# A nanobody against an HTH HARE-type domain

A methionine, set between two aspartates in a loop, marks the site this nanobody addresses on an HTH HARE-type domain-containing protein from the Parcubacteria group. The loop leads into a helix whose exposed face mixes lysines with a glutamine and an isoleucine.

Target sequence: MINFDPQKLNQRLQEIKDLEKKKAEIEARLALITGLIQETDPLPKGFDYRETILKIFEDASDMDLNIDDVTKQITIKYNFRVDRKAVANRINYLTDRDKKLQRIKGKRGFYRLFEKEREQEEINEYQIKQAM

Starting nanobody: QVQLQESGGGLVQPGGSLRLSCAASGRSFDPYAMGWFRQAPGKGREFVASIISYDGSTDYTDSVKGRFTISRDNAKNTMYLQMNNLKPEDTATYYCARARSFIGLTDLDNYRHWGQGTQVTVSS

The two are predicted to dock like this:
Amino acid sequence: MINFDPQKLNQRLQEIKDLEKKKAEIEARLALITGLIQETDPLPKGFDYRETILKIFEDASDMDLNIDDVTKQITIKYNFRVDRKAVANRINYLTDRDKKLQRIKGKRGFYRLFEKEREQEEINEYQIKQAM
Amino acid sequence: QVQLQESGGGLVQPGGSLRLSCAASGRSFDPYAMGWFRQAPGKGREFVASIISYDGSTDYTDSVKGRFTISRDNAKNTMYLQMNNLKPEDTATYYCARARSFIGLTDLDNYRHWGQGTQVTVSS
């Protein structure tokens, strides 16, 4: 015959709650440790996003680069963790407002240095196809 | 404008070693990815090794892993392929090339600037 003790039942329920709380704390710690905490370093002295990104494209003027390529090159060349979002925003600005870079047709997410001759060839090729 | 010139090919016995060089003129290797390809008689051109010049990351086709080592000297604007323990099946014309993108380094279509090739012959 089971001796029913409400106080012992409450003690077991509290134990379960305490264990669930510890489990949640462990899971939160694991998420923090395994989650990417994106830390950015202070900008190095003399660093300029615009100048640096343009130099990367100018040095590799016939390369197709995506945002990750540029971010990695900055990180290695300047030896600091650069914010990928800041790089992306500056690339979009250089492309859409400054017209210093251009997007590559058929190659989503890739950019190259703007060249009037190359852009004109793409326009002419498109116009020829439309006339046919 | 870039020109690529391979050198260091030759005739070698099985088990021997050769070091190929790829010198570039005009532009630095530093912002690019480079590759070595080879073409045996009657076969297509195949990927051998690649290097991303700015961080030194490398990749190799399975048949050369552990035997071939790709490297670069950015100050000399030269890429190297050290080939050890050479086998008859390594006989081919070897080409260096410069990639257009860091993605697809094993894909021939990703390479637009090619050297003239250097012959490697492994024979008893």
């Amino acid at each position: 015959m089971i001796n029913f003790d409400p106080q012992k039942l409450n003690q077991r329920l509290q134990e379960i709650k305490d264990l669930e709380k510890k489990k949640a704390e462990i899971e939160a710690r694991l998420a923090l440790i395994t989650g990417l905490i994106q830390e950015t370093d202070p900008l190095p002295k003399g660093f300029d996003y615009r100048e640096t990104i343009l130099k990367i494209f100018e040095d590799a003027s016939d390369m197709d680069l995506n945002i990750d390529d540029v971010t990695k090159q900055i990180t290695i060349k300047y030896n600091f963790r650069v914010d990928r979002k800041a790089v992306a925003n500056r690339i979009n600005y250089l492309t859409d407002r400054d017209k210093k870079l251009q997007r590559i047709k058929g190659k989503r997410g890739f950019y190259r240095l703007f060249e009037k001759e190359r852009e004109q060839e793409e326009i002419n090729e498109y116009q020829i196809k439309q006339a046919m | 404008q870039v020109q690529l010139q391979e050198s260091g090919g030759g005739l070698v016995q099985p088990g021997g070693s050769l070091r190929l060089s790829c010198a570039a003129s005009g532009r630095s290797f530093d912002p690019y990815a480079m590759g070595w390809f080879r073409q045996a008689p009657g076969k297509g051109r195949e990927f051998v090794a690649s290097i991303i010049s700015y961080d030194g990351s490398t990749d190799y086709t399975d048949s050369v892993k552990g035997r071939f080592t790709i490297s670069r000297d950015n100050a000399k604007n030269t890429m190297y392929l050290q080939m050890n323990n050479l086998k008859p099946e390594d006989t081919a014309t070897y080409y260096c090339a410069r990639a257009r993108s860091f993605i697809g380094l094993t894909d021939l279509d990703n390479y637009r600037h090619w050297g003239q090739g250097t012959q490697v012959t492994v024979s008893s």

All structures here are computed, and each effect comes from comparing predicted interfaces, not from measurement. Numbering runs sequentially along each chain and follows no antibody convention.

In the starting model, CDR1 lies along the beginning of the target loop. Its Arg27 hydrogen-bonds to target Ser61, Pro31 rests on Ala60, and Tyr32 lies against Ala60 and Met63 while hydrogen-bonding to Asp62 and the backbone of Asp59. CDR2 meets the helix through binder Tyr54 and Asp55. From CDR3, Arg98 pairs with target Asp62, Arg100 makes a main-chain hydrogen bond with target Asp64, and the binder's Phe102 and Ile103 cover largely nonpolar surface nearby.

## CDR2 and the target helix

With Tyr54Thr applied to the nanobody, binding to the target is predicted to be reduced. The tyrosine lies across target Lys72, Gln73 and Ile76, where a broad ring can cover both the isoleucine and the aliphatic stems of its polar neighbours. Threonine is short and branched, and probably cannot span that surface. The mutant has no reliably placed complex, so its own contacts are unknown.

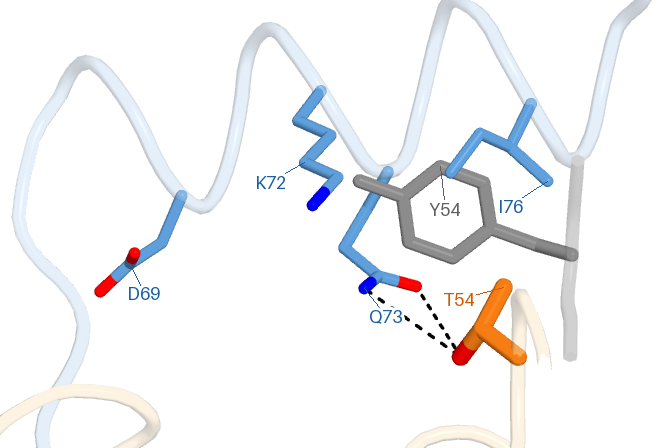
Tyr54Thr beside target Asp69, Lys72, Gln73 and Ile76, with the old side chain in gray, the new one in orange and the target's residues in blue. Each close-up shows one of several predicted models, with close polar atoms joined by dashes; the text counts only contacts that most of the models share.

Carrying Tyr54Glu, the binder forms a predicted interaction far weaker than that of the best design so far, still the starting nanobody. One might expect a carboxylate to suit target Lys72 or Lys77, but the model finds no convincing way to dock this mutant. Losing the ring while placing a charge near target Ile76, and beside the binder's own Asp55, probably costs more than an ion pair could repay.

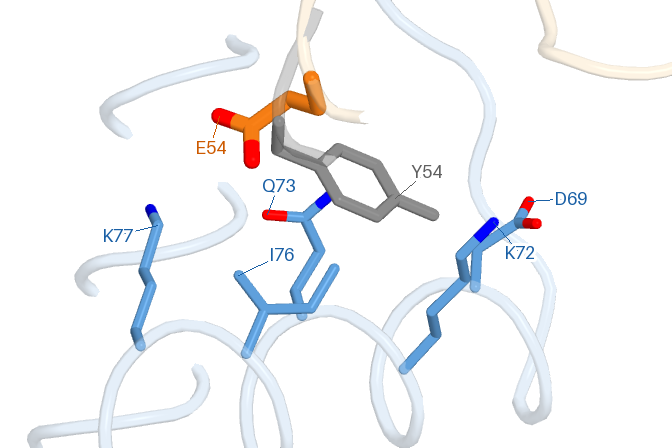
Tyr54Glu with target Asp69, Lys72, Gln73, Ile76 and Lys77.

When Tyr54Gln is modelled, the complex is destabilized. Glutamine has the reach of glutamate without the charge, and its milder loss suggests that the charge is a liability in itself. It still lacks the flat face that tyrosine lays on the helix, and the binder's placement is again uncertain.

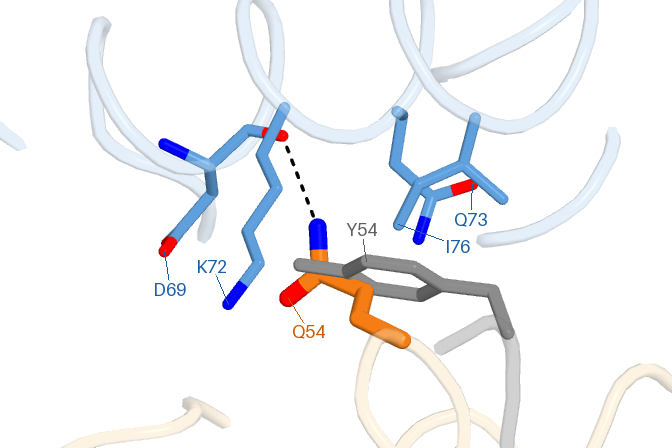
Tyr54Gln next to target Asp69, Lys72, Gln73 and Ile76.

The Tyr54Asn mutant shows a loss in predicted affinity. This shorter amide also leaves no trustworthy complex to inspect. Hydrogen-bonding capacity alone seems a poor replacement for a ring lying over target Lys72, Gln73 and Ile76, and the tyrosine stays.

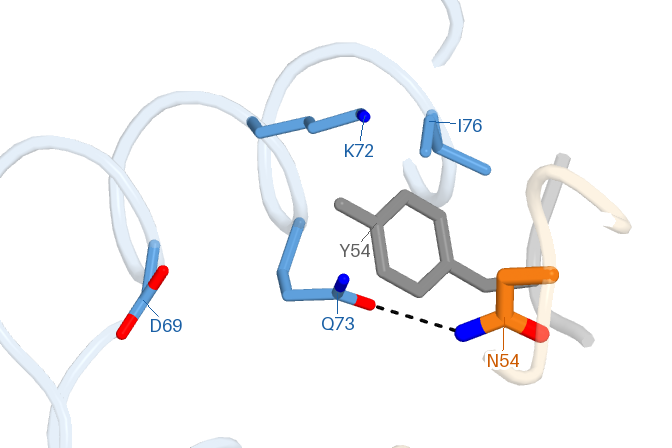
Tyr54Asn and the target's Asp69, Lys72, Gln73 and Ile76.

With Asp55Phe in place, binding is expected to be greatly reduced. The binder's aspartate forms a salt bridge with target Lys72, which a phenyl ring cannot do. The mutant does not settle into a dependable binding mode, so I can only infer that the lost ion pair, the added bulk or both are responsible.

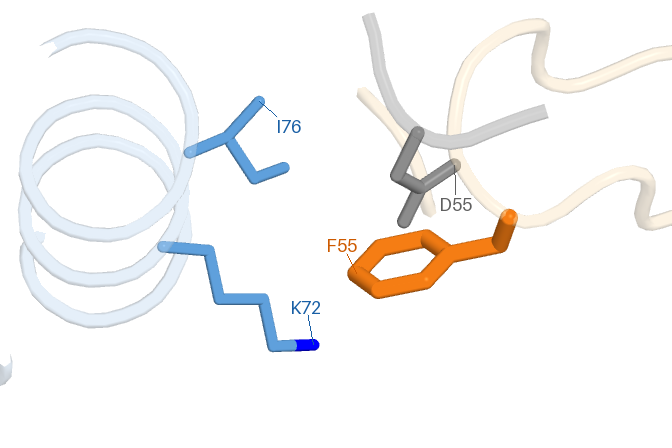
Asp55Phe with target Lys72 and Ile76.

## Where the target loop meets the helix

Carrying Phe102Tyr, the binder forms a modelled interaction that roughly matches that of the starting design. Both rings sit against target Met63, Leu65 and Asp69, and the new hydroxyl hydrogen-bonds to target Gln73. Elsewhere, binder Asp55 settles against target Lys72, while binder Arg112 comes near the target's own Arg112. Repulsion between these arginines, or the cost of taking water off the hydroxyl, may cancel the value of the new bond. Phenylalanine is retained.

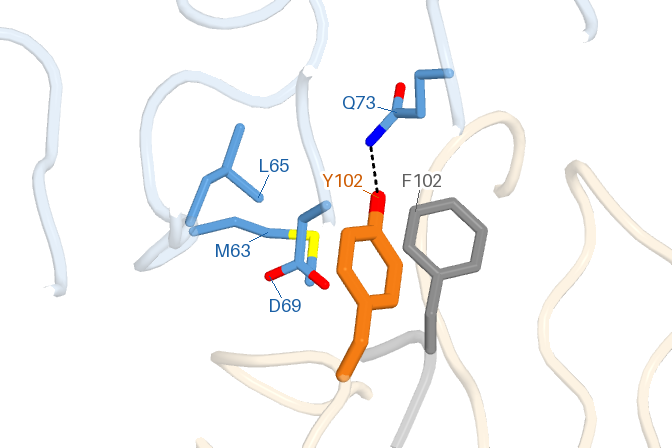
Phe102Tyr among target Met63, Leu65, Asp69 and Gln73.

When Ser101Ala is modelled, the complex is severely destabilized. This CDR3 serine only grazes target Met63, Asp64, Lys107 and Phe110, yet without its hydroxyl the binder can no longer be placed with any assurance. Such light contacts do not explain so large a loss. The serine may help shape the backbone between binder Arg100 and Phe102, both of which engage the target directly.

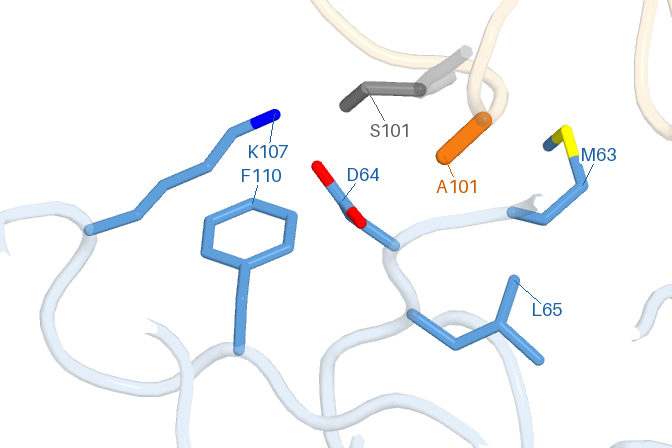
Ser101Ala laid onto the earlier design's pose, with target Met63, Asp64, Leu65, Lys107 and Phe110.

The Tyr54Phe mutant shows essentially no change in predicted affinity. The ring still covers target Gln73 and Ile76, though no longer Lys72. Binder Tyr32 loses its hydrogen bond to the backbone of target Asp59, and the Arg112 side chains of the two proteins again draw close. Set beside the polar replacements, this suggests that the ring matters much more than the hydroxyl at position 54. The substitution is not kept.

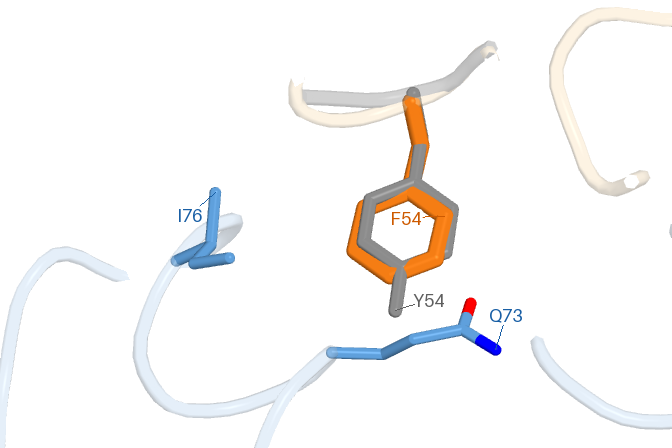
Tyr54Phe with target Gln73 and Ile76, the old binder laid onto the new pose.

With Pro31Ser applied in CDR1, binding is predicted to be enhanced. Proline touches only target Ala60, whereas serine keeps that contact, extends to Asp59 and hydrogen-bonds to Lys77 on the helix. A small polar side chain plausibly suits this charged edge of the site, and removing proline may also let the backbone adjust. This mutant becomes the best design so far, and Ser31 is carried forward.

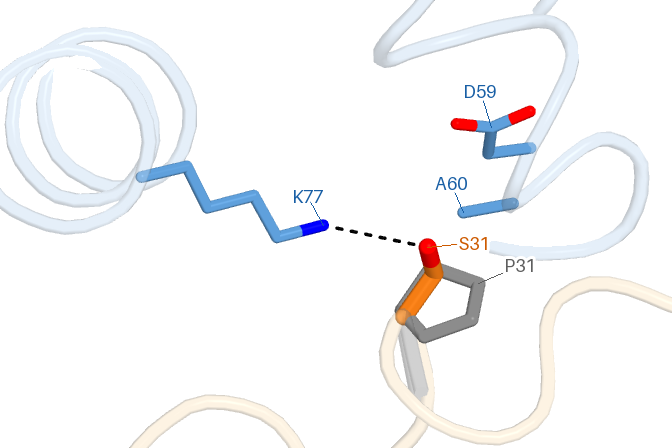
Pro31Ser with target Asp59, Ala60 and Lys77, the old binder laid onto the new pose.

## Along CDR3

Carrying Phe102Leu, the binder forms a predicted interaction far weaker than that of the Ser31 design. Leucine is hydrophobic too, but it is smaller and not flat, and probably cannot reproduce the fit of a ring against target Met63, Leu65 and Asp69. The modelled complex is too uncertain to show where the leucine ends up.

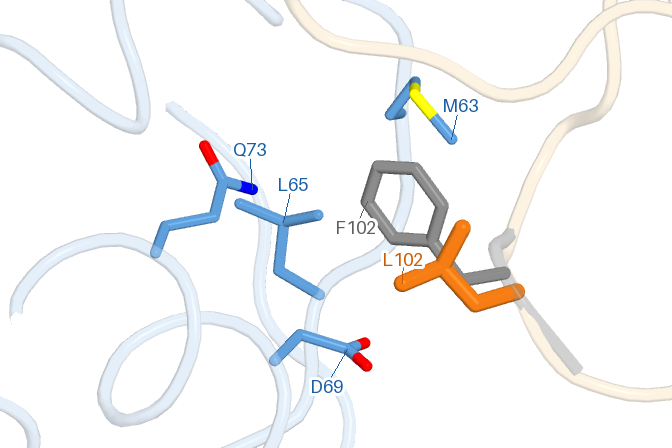
Phe102Leu laid onto the earlier design's pose, with target Met63, Leu65, Asp69 and Gln73.

When Ile103Glu is modelled, the complex is stabilized. The isoleucine leans on target Phe110, while the glutamate instead hydrogen-bonds to target Asn66. In CDR1, Tyr32 also gains a hydrogen bond to the backbone of target Asp62. Position 103 apparently has room for a long polar side chain, although the benefit could be local or come from a small reseating of the binder. Glu103 joins Ser31 in the best design so far.

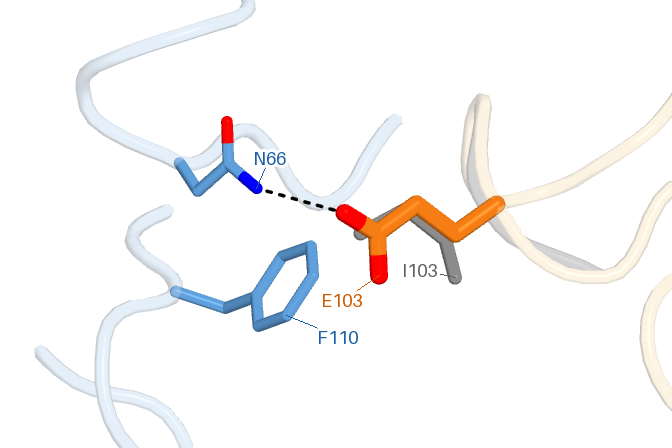
Ile103Glu with target Asn66 and Phe110, the old binder laid onto the new pose.

The Asp109Glu mutant shows no appreciable change in computed affinity. Neither side chain makes a lasting contact with the target, so lengthening this CDR3 residue while keeping its charge presumably has little to act on. Aspartate stays.

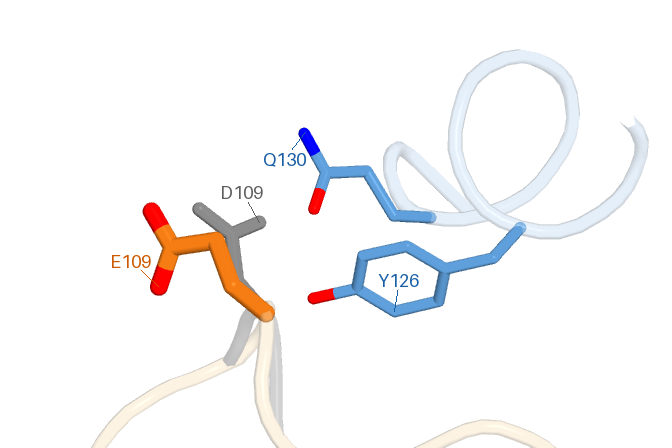
Asp109Glu with target Tyr126 and Gln130, the old binder laid onto the new pose.

## The rim and centre of the binding surface

With Ser53Leu applied in CDR2, binding is expected to be enhanced. Neither serine nor leucine contacts the target consistently. The visible changes are at binder Glu103, which loses its hydrogen bond to target Asn66 and approaches the like charge of target Asp69, so the contacts do not account for the gain. Leucine might steady the loop that presents Tyr54 and Asp55, but that is conjecture. It is carried forward with Ser31 and Glu103.

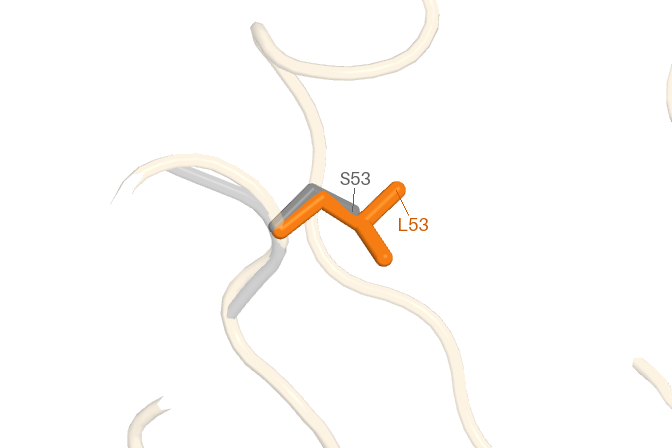
Ser53Leu, the old binder laid onto the new pose, with no target residue near enough to be drawn.

Carrying Phe102Leu on this new background, the binder forms a predicted interaction far weaker than that of the best design so far. This time the complex can be inspected: leucine reaches target Met63 and Asp69 but misses Leu65. Binder Glu103 also moves away from target Asp69, without rescuing the design. Since phenylalanine and tyrosine both reach Leu65, full coverage of this patch is a likely reason for the aromatic preference.

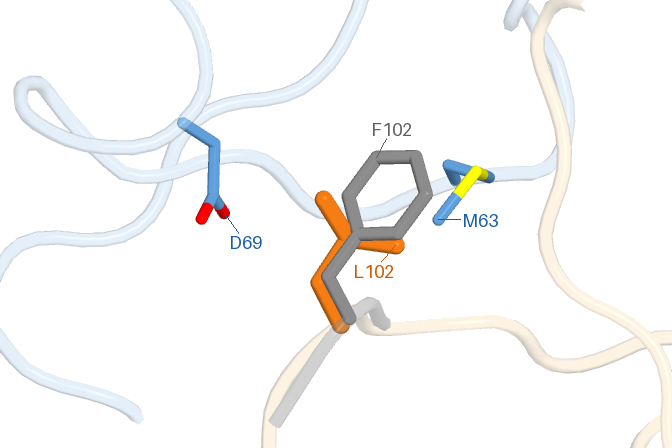
Phe102Leu with target Met63 and Asp69, the old binder laid onto the new pose.

When His113Phe is modelled, the stability of the complex is practically unaffected. The histidine, at the end of CDR3, just brushes target Asp62, and phenylalanine lies more fully against it. Binder Arg27 gains a salt bridge with target Asp59, and binder Glu103 leaves target Asp69 to bond with Asn66 again. These changes look attractive but bring no net benefit, perhaps because water competes well for such polar groups. Histidine is retained.

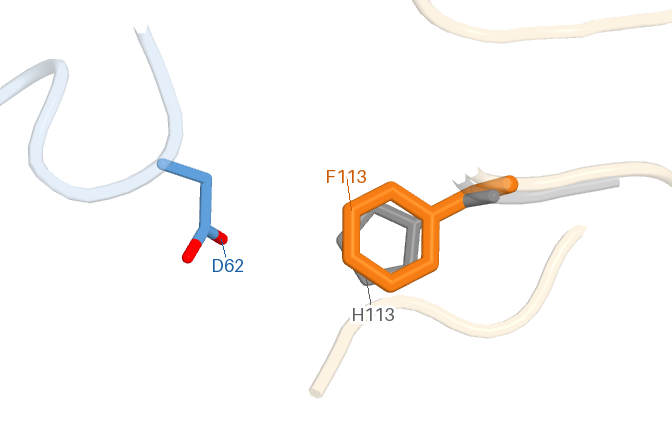
His113Phe beside target Asp62.

The Tyr54Asp mutant shows a large loss in predicted affinity. Where the ring covers target Lys72, Gln73 and Ile76, aspartate only skims Ile76 and Lys77, and the neighbouring binder Asp55 loses its own contact with Ile76. Binder Glu103 again trades proximity to target Asp69 for the Asn66 bond, which does not compensate. As with glutamate, lost coverage combined with added negative charge is the likely cause.

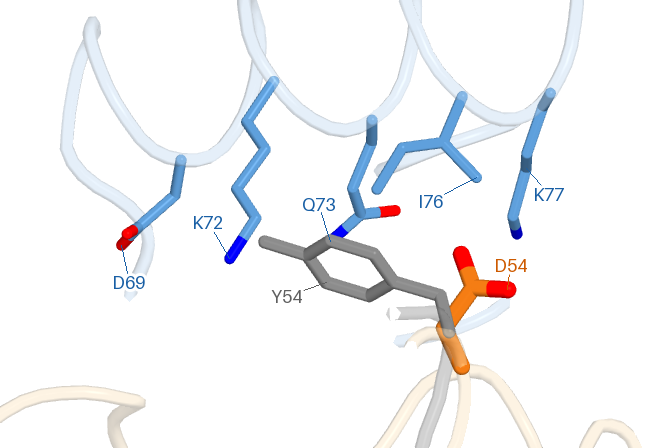
Tyr54Asp with target Asp69, Lys72, Gln73, Ile76 and Lys77.

With Tyr32Arg applied in CDR1, binding is predicted to be reduced. In the best design so far, the tyrosine nestles against target Ala60, Asp62 and Met63 and hydrogen-bonds to the backbone of Ser61 and Asp62. Arginine keeps the Met63 contact, forms a salt bridge with Asp62 and bonds to the backbone of Asp59, but neither it nor binder Ser31 now rests on Ala60. Binder Arg27 meanwhile gains salt bridges with target Asp59 and Glu121 and a contact with Glu125. The close fit of tyrosine to the loop appears to be worth more than these ion pairs, and it stays.

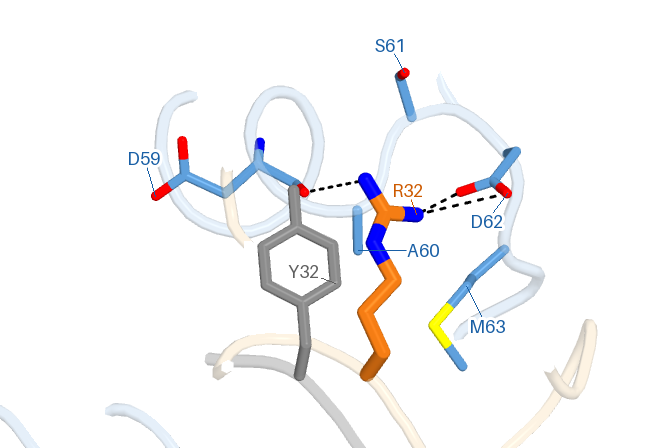
Tyr32Arg along target Asp59, Ala60, Ser61, Asp62 and Met63.

## The whole interface

The best design overall combines Pro31Ser, Ser53Leu and Ile103Glu. It is predicted to bind far better than the starting nanobody, and its interface is modelled with confidence.

Final nanobody: QVQLQESGGGLVQPGGSLRLSCAASGRSFDSYAMGWFRQAPGKGREFVASIILYDGSTDYTDSVKGRFTISRDNAKNTMYLQMNNLKPEDTATYYCARARSFEGLTDLDNYRHWGQGTQVTVSS

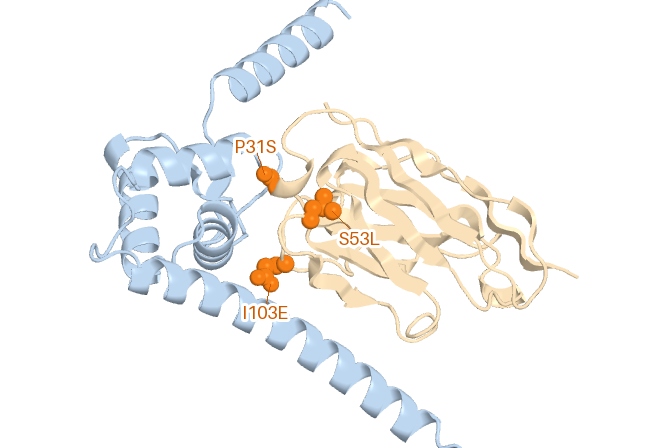
The final complex, with the target in pale blue, the binder in pale orange and the side chains that differ from the start as orange spheres.

The predictions favour a binder that lays aromatic rings on this site: tyrosine at 32 against the target loop from Ala60 to Met63, tyrosine or phenylalanine at 54 over Gln73 and Ile76, and either ring at 102 across Met63, Leu65 and Asp69. Around them, binder Asp55 pairs with target Lys72, and serine is preferred to alanine at 101. Binder Arg98 and Arg100 keep their links to target Asp62 and the Asp64 backbone, although no mutant tests them.

At the rim, the models prefer serine at 31, leucine at 53 and glutamate at 103, for less certain reasons. The hydrogen bonds to target Lys77 and Asn66 are absent from the final complex, where Ser31 rests on target Asp59 and Ala60, binder Ser28 bonds to Asp59, and Glu103 lies against target Phe110, close to Asp69.

The changes to avoid, by these predictions, are nonaromatic polar residues at 54, acids above all, along with leucine at 102, phenylalanine at 55 and alanine at 101. Even on so charged a surface, the models favour the well-fitted tyrosine at 32 over an arginine that adds salt bridges.